# Editing a minibinder against a Pseudomonas immunity protein

The target was an NTF2 fold immunity protein domain-containing protein from Pseudomonas.

Target sequence: MGLLMSSFCLSTVLVVQGQLKLFTMYSGMGKSSMAKYSETNLSDECVMVLKGFMSDMHDWETECYKKSVENFDDDLHGSDVEEVMRSELLNIFNKYVLKGGRNYDRVENLVCGRHPEYDEESDQIEVVGVGEKGVSVVIKKTKGLASLFRLTLSLTDGVFMIASRELQSGGRWQKTYI

Starting binder: MLSPEEFAALVESRLAAEGYTNVRVSYYIDDEGDVVAVARDDEVIFVALFWQDDPLDDQMEQIRGRLRR

Co-folded model of the target and the binder:
């Protein structure tokens, strides 16, 4: 009884830990979104913020562009549809993005083109800085425009928030909206 | 040193030179005090932002990628 229970507990611990890692890598629930980060120095909470933000923005960008095209022939562009899209973007930004700098300029004047700026599933991510105050990642677009941008996430009181975005242009990093 | 109105006109002129002639450009001053030109294409709903303090050629290059079909 005790030996059998000890073997079960040991097997359960090893299997649970192994299954959690394997489950994350192969189950689809964490397959592409967690496996790509498994060899980084990013904390789980940083990864969740980065993935959550990029996924929410991709969905918003896709819907915003779709609405823009659907309402092209209507005299309603720049009206109720735009205000709904702004409200939804502000909800995302309030959750993930610090105010300041150019960060919220996109909320006031919506930017949504044919090619989403965020595509967590296809974008390549390289961690370029990890410290006590935050993380910087460089993201390379593999679909749409061939562009390279850098996100800086700050850590304050255990919470990661996006603090700035920079585009590589003219051989330099230039601040832009998020 | 351009006024905000002159910057918006410059952005509009540069977009027109590249064939984007159905674009209206306005401006605002953001919370940081930066002059931001706002280009809106009435035929294809989009908004593009241009900061006066940044090199315009770099900003035009980024916008070309977004406006192509």
């Amino acid at each position: 009884m005790g030996l059998l229970m000890s073997s079960f507990c040991l097997s359960t611990v090893l299997v649970v830990q192994g299954q959690l890692k394997l489950f994350t890598m192969y189950s689809g629930m964490g397959k592409s979104s967690m496996a790509k980060y498994s060899e980084t120095n990013l904390s789980d909470e940083c990864v969740m913020v980065l993935k959550g933000f990029m996924s929410d923005m991709h969905d918003w960008e896709t819907e915003c562009y779709k609405k823009s095209v659907e309402n092209f022939d209507d005299d309603l562009h720049g009206s109720d549809v735009e205000e709904v899209m702004r409200s939804e973007l502000l909800n995302i930004f309030n959750k993930y993005v610090l105010k300041g700098g150019r960060n919220y300029d996109r909320v006031e004047n919506l930017v949504c083109g044919r090619h989403p700026e965020y595509d967590e599933e296809s974008d390549q991510i390289e961690v370029v800085g990890v410290g006590e105050k935050g993380v910087s990642v460089v993201i390379k677009k593999t679909k749409g425009l061939a562009s390279l941008f850098r996100l800086t996430l700050s850590l304050t009181d255990g919470v990661f928030m996006i603090a700035s975005r920079e585009l590589q242009s003219g051989g330099r990093w230039q601040k832009t909206y998020i | 040193m351009l006024s905000p109105e002159e910057f918006a006109a410059l952005v509009e002129s540069r977009l027109a030179a590249e064939g984007y002639t159905n674009v209206r450009v306005s401006y605002y001053i953001d919370d940081e005090g930066d002059v931001v030109a706002v280009a809106r294409d009435d035929e294809v709903i989009f908004v593009a932002l241009f900061w006066q303090d940044d090199p315009l050629d770099d900003q035009m290059e980024q916008i070309r990628g977004r406006l192509r079909r």

All structures and binding effects here are model predictions, and experiments might show something different.

## Around the binder's central strands

The first design combined D42L and F46A. The binder's loop residue Asp42 had grazed target Phe72, and Phe46, on strand 3, had grazed target Cys112. The pair was predicted to be strongly beneficial, and this design became the incumbent. Leu42 made no lasting contact, while Ala46 lay lightly against target Tyr65, Cys112 and Gly113. Binder Tyr28 gained hydrogen bonds to target Asp105 and Asn109, and binder Arg40 to the backbone of that asparagine. Removing the bulky ring may have let the strand settle closer, though neither edit was tested alone.

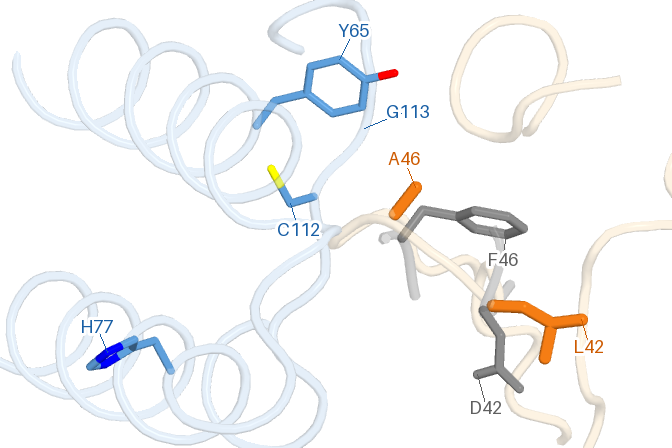
F46A and D42L near target Tyr65, Cys112 and Gly113, with old side chains gray, new ones orange and target residues blue. These views use one predicted model apiece and draw its polar contacts as dashes; the description keeps to bonds found in a majority of the models.

R24K changed a strand 1 residue with no stable target contact, and R66Y replaced a tail arginine that formed a salt bridge with target Glu117 and a hydrogen bond to Tyr177. The design ranked far worse than the incumbent. Lys24 stayed out of contact, while Tyr66 packed against target Val111, Gly113 and Glu117 and hydrogen-bonded to the glutamate. A neutral ring was probably a poor substitute for the charge pair.

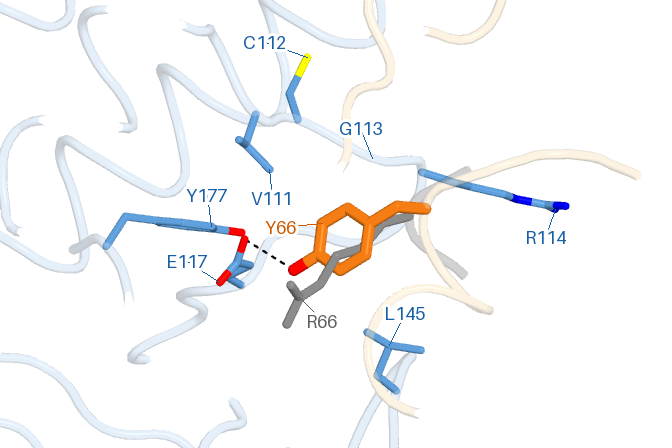
R66Y beside target Val111, Gly113, Glu117 and Tyr177.

The next design paired V38I with D58A. Val38, on strand 2, had brushed target Asn109, and Asp58, on helix 2, had hydrogen-bonded to target Ser169. It came out far behind in the prediction. Ile38 touched as lightly as valine had, and Ala58 only skimmed the serine. Alanine's methyl group cannot accept a hydrogen bond, which may explain part of the loss.

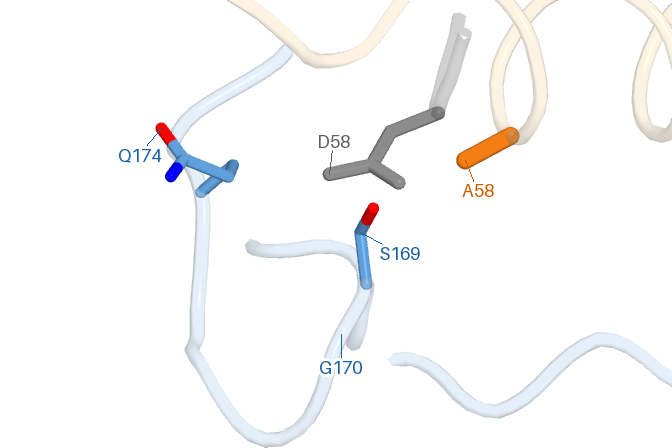
D58A near target Ser169, Gly170 and Gln174.

I45G came with R66P. Loop residue Ile45 had nestled against target Cys64, Ser68, Glu82 and Leu110, its backbone hydrogen-bonding to Ser68, while Arg66 had paired with target Glu117. By the model, this design was much less likely to bind. Gly45 held no steady contact, and Pro66 only grazed the target. Losing both a hydrophobic anchor and a salt bridge was the likely cause.

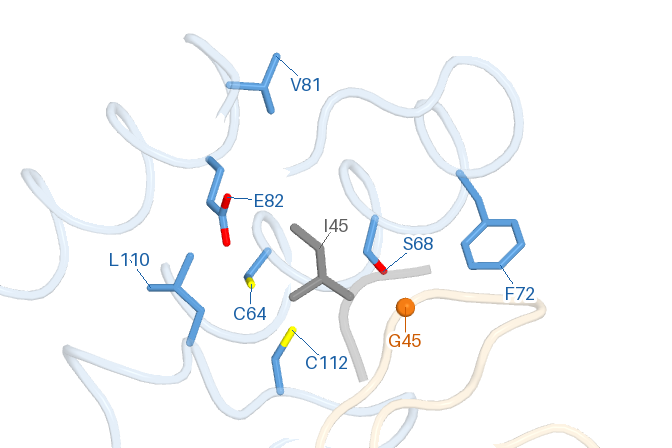
I45G among target Cys64, Ser68, Glu82 and Leu110.

## The surface near target Arg102 and Tyr177

W51R replaced a strand 3 tryptophan resting on target Arg102 and Tyr177, and D54E lengthened a loop aspartate salt-bridged to the same arginine. The design was predicted to bind far worse. The model could not place it reliably, leaving no contacts to interpret, although a positive charge beside target Arg102 would plausibly be repelled.

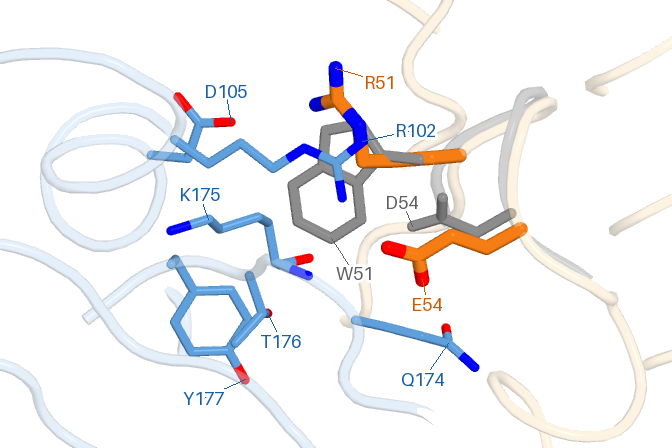
W51R and D54E near target Arg102 and Tyr177, with the variant laid onto the incumbent's pose.

E43D and L49A shortened two side chains. Loop residue Glu43 had skimmed target Ser68 and Phe72, and Leu49, on strand 3, had packed against target Asn109, Val111 and Tyr177. This design ranked far worse, and no dependable binding arrangement emerged. Alanine may have been too small to cover the leucine's patch.

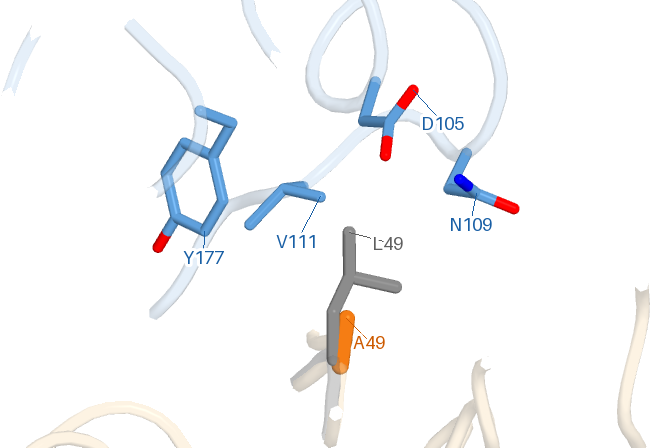
L49A near target Asn109, Val111 and Tyr177, with the variant superimposed on the incumbent's pose.

L49Y and R66F put aromatic rings in place of that same leucine and the arginine paired with target Glu117. The combination was predicted to be strongly deleterious, with the binder's placement uncertain. Tyrosine may have fitted the leucine's site poorly, and phenylalanine could offer the glutamate neither a charge nor a hydrogen bond.

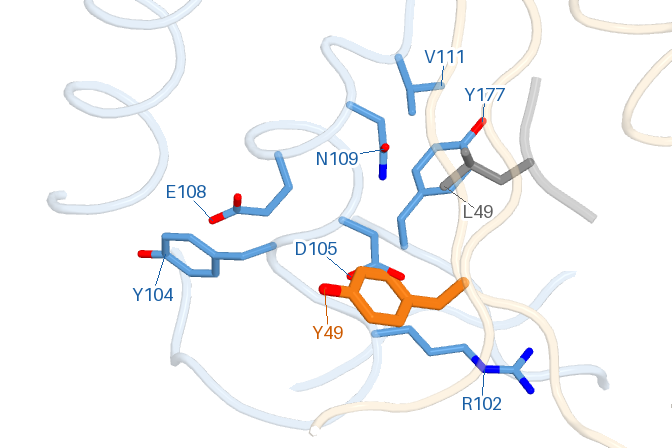
L49Y near target Asp105, Asn109, Val111 and Tyr177, with the variant laid onto the incumbent's pose.

## The binder's loops and strand 3

I45T and R66S introduced small hydroxyl-bearing residues where Ile45 had packed by target Cys64 and Leu110 and Arg66 had reached target Glu117. The design fell far behind in the prediction. Thr45 made only glancing contacts, and Ser66 none that persisted. Threonine branches like isoleucine but probably lacked the nonpolar bulk for this site.

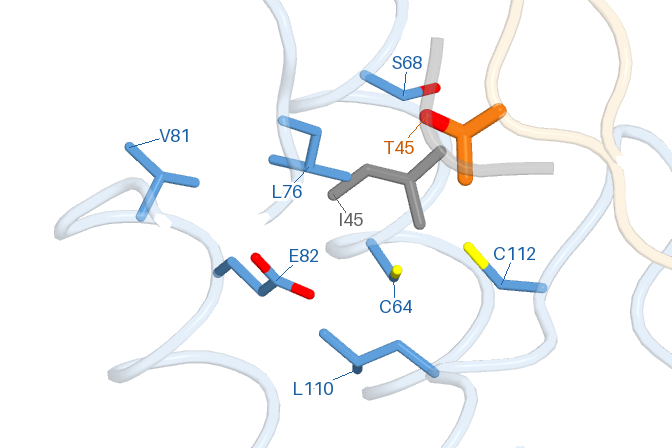
I45T among target Cys64, Ser68, Leu76 and Leu110.

G65S altered a tail glycine that had brushed target Arg114 and His115, while R66Y again replaced the partner of target Glu117. The model rated this design much less likely to bind. Ser65 grazed target Leu145, and Tyr66 hydrogen-bonded to target Glu117 and Tyr177. Keeping the arginine's partners was apparently insufficient without its charge, though losing glycine's flexibility may also have mattered.

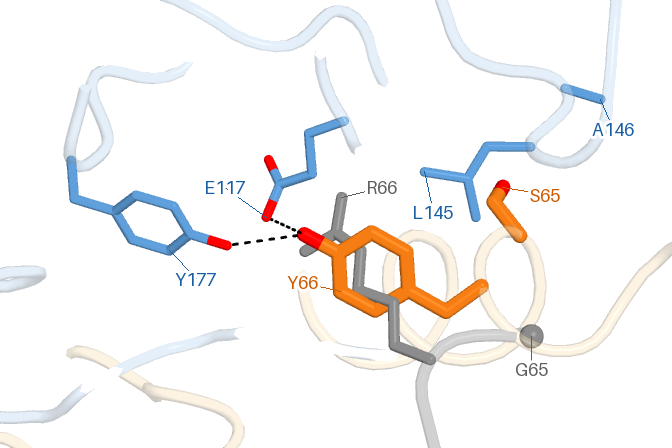
R66Y and G65S near target Glu117, Leu145 and Tyr177, with the old binder laid onto the new pose.

A46G and L49M both lay on strand 3, where Ala46 had lightly touched target Tyr65, Cys112 and Gly113, and Leu49 had covered target Asn109, Val111 and Tyr177. The design was predicted to bind far worse. Gly46 lost steady contact, and Met49 exchanged target Val111 for Asp105. Glycine may have loosened the strand, and methionine may have matched the patch less closely.

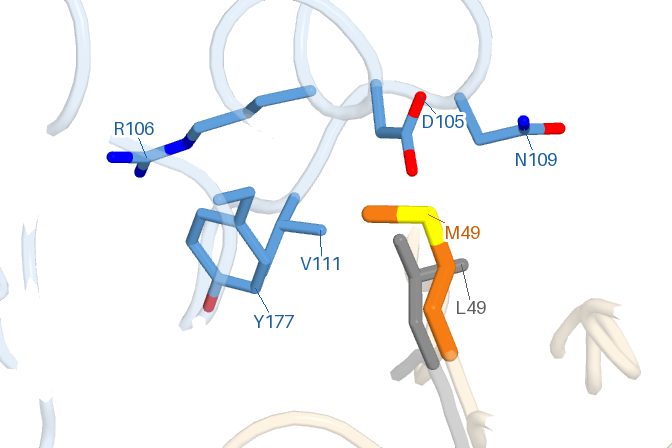
L49M beside target Asp105, Asn109, Val111 and Tyr177.

E43P and I45L changed the loop in which Glu43 had skimmed target Ser68 and Phe72 and Ile45 had packed by target Cys64, Glu82 and Leu110. The design ranked worse, by a more moderate margin. Pro43 rested on target Phe72. Leu45 kept target Cys64 and the backbone bond to Ser68, but met Leu76 instead of Glu82 and Leu110. Side-chain shape therefore seemed to matter alongside hydrophobicity.

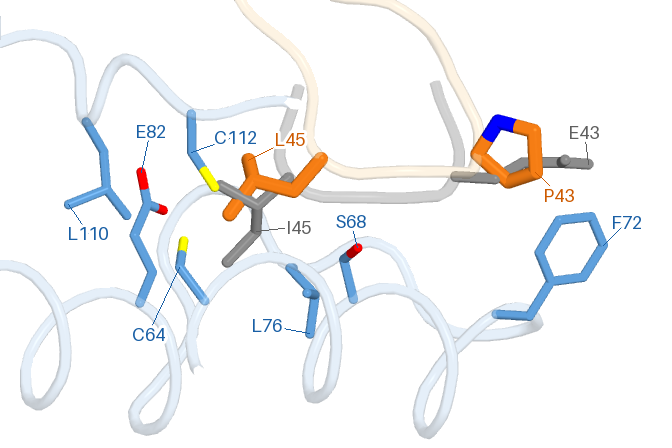
I45L and E43P near target Cys64, Phe72, Leu76 and Leu110.

Q59L changed a helix 2 glutamine with no lasting target contact, and R64Q a tail arginine that had grazed target Leu145. The design came out behind in the prediction. Neither new residue engaged the target, yet the binder sat differently. The contacts did not explain this result.

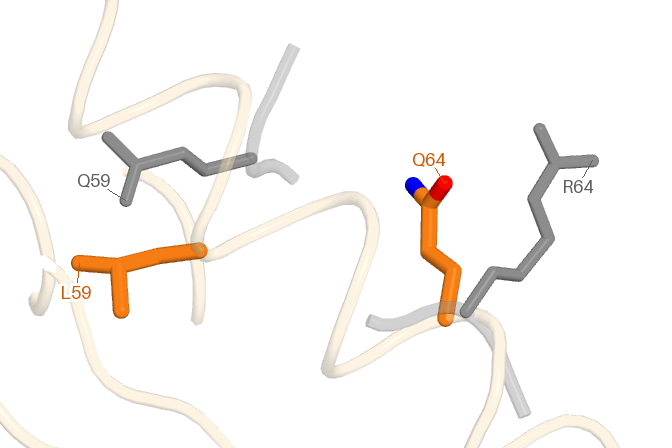
R64Q and Q59L, with the old binder laid onto the new pose and no target residue close enough to draw.

L49I accompanied R66Y, replacing the leucine against target Asn109, Val111 and Tyr177 and the arginine bridging to target Glu117. The pair was predicted to be strongly deleterious. Ile49 retained the leucine's partners, while Tyr66 packed on target Val111 and hydrogen-bonded to Glu117. The missing salt bridge was again a likely contributor, although a cost from isoleucine could not be excluded.

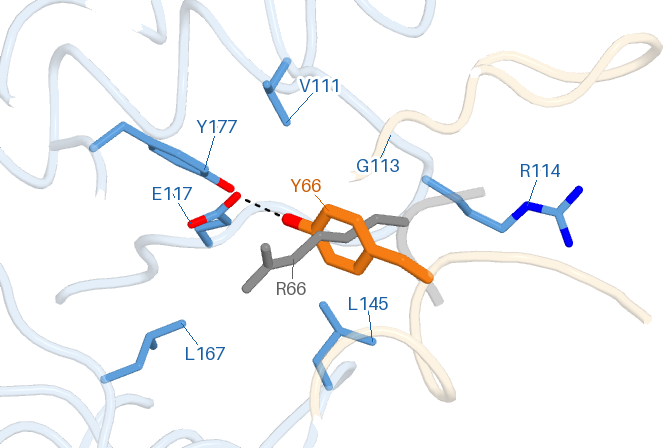
R66Y near target Val111, Glu117 and Tyr177.

## The edges of the sheet and helix 2

A46E and Q62R added charges where Ala46 had lain near target Cys112 and Gly113, and Gln62, on helix 2, had rested on target Leu167. The design ranked far worse and had no trustworthy pose. Glutamate may have been too large and charged for the alanine's position, but the arginine could also have contributed.

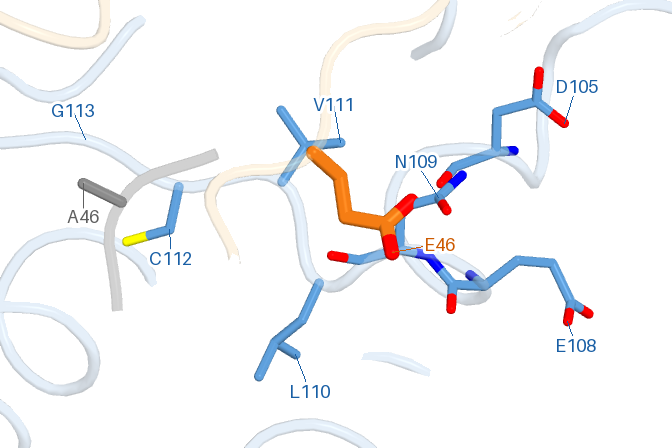
A46E near target Val111, Cys112 and Gly113, with the variant superimposed on the incumbent's pose.

D54A removed the aspartate salt-bridged to target Arg102, and R68M replaced a tail arginine that had brushed target Tyr65. This design was predicted to bind better and became the incumbent. Ala54 packed against target Gln174, and Met68 against target Tyr65 and Arg114. Binder Asp34 and Asp53 took over the pairing with target Arg102, probably making Asp54 dispensable. Methionine may also have suited its site by offering nonpolar surface without a positive charge beside target Arg114.

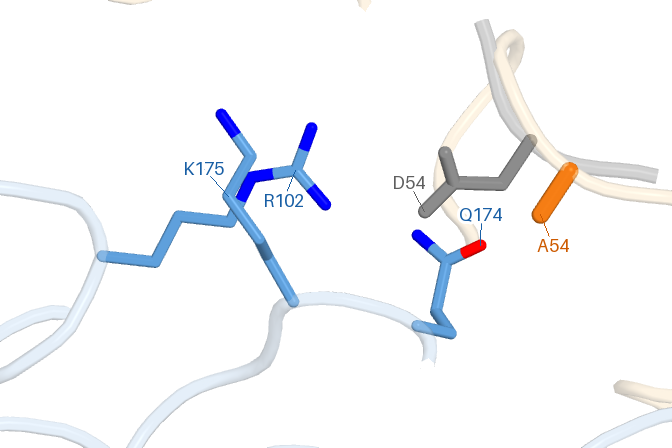
D54A near target Arg102, Gln174 and Lys175.

I45E was combined with Q62S. Ile45 had packed among target Cys64, Ser68, Glu82, Leu110 and Cys112, while Gln62 had touched target Leu167 and hydrogen-bonded to the backbone of Gln168. The design came out far behind the incumbent in the prediction, and the model could not settle on its placement. Burying a carboxylate beside target Glu82 was probably costly, and serine may have been too short to replace the glutamine.

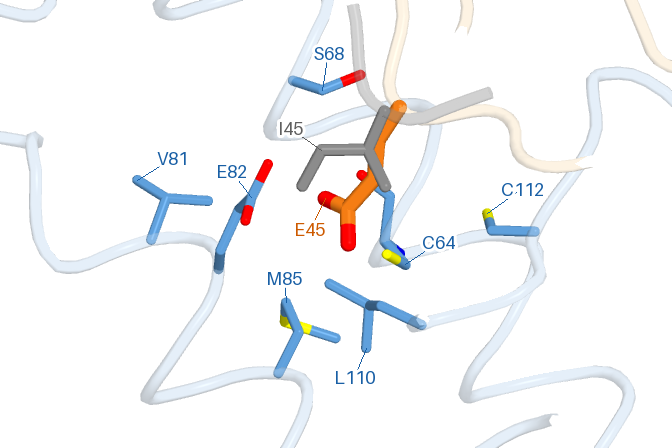
I45E among target Cys64, Glu82, Leu110 and Cys112, with the variant laid onto the incumbent's pose.

## What the target wants from a binder

The best design carried D42L, F46A, D54A and R68M. It ranked far better than the start and had a confidently predicted interface.

Best binder: MLSPEEFAALVESRLAAEGYTNVRVSYYIDDEGDVVAVARDLEVIAVALFWQDAPLDDQMEQIRGRLMR

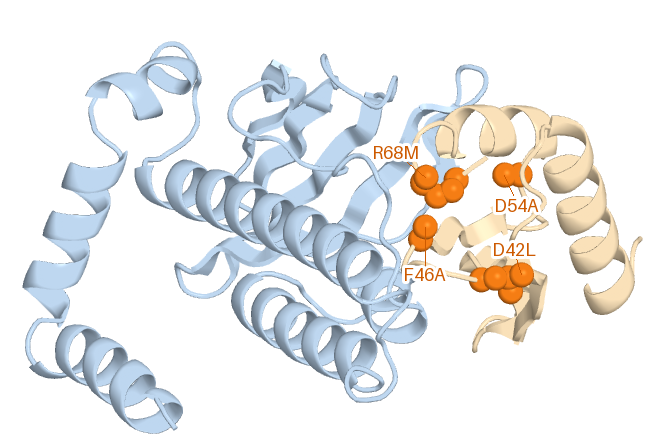
The final complex, with the target pale blue, the binder pale orange and side chains that differ from the start as orange spheres.

Because edits came in pairs, each position's preference is an inference. The predictions favored a well-fitted hydrophobic center: binder Ile45 by target Cys64 and Leu110, Val47 pairing its backbone with target Cys112, and Leu49 over target Val111 and Tyr177. A small alanine suited binder position 46, and methionine at 68 appeared to suit target Tyr65.

Around that center, they favored binder Arg66 facing target Glu117, and Trp51 with nearby aspartates at target Arg102. Hydrogen-bonding side chains completed the interface, with binder Tyr28 and Arg40 meeting target Asn109, Asp58 meeting target Ser169, and Gln62 reaching the backbone of target Gln168.

The predictions argued against shrinking, reshaping or charging the hydrophobic anchors, placing a positive charge near target Arg102, or giving up a salt bridge when no other residue could take it over.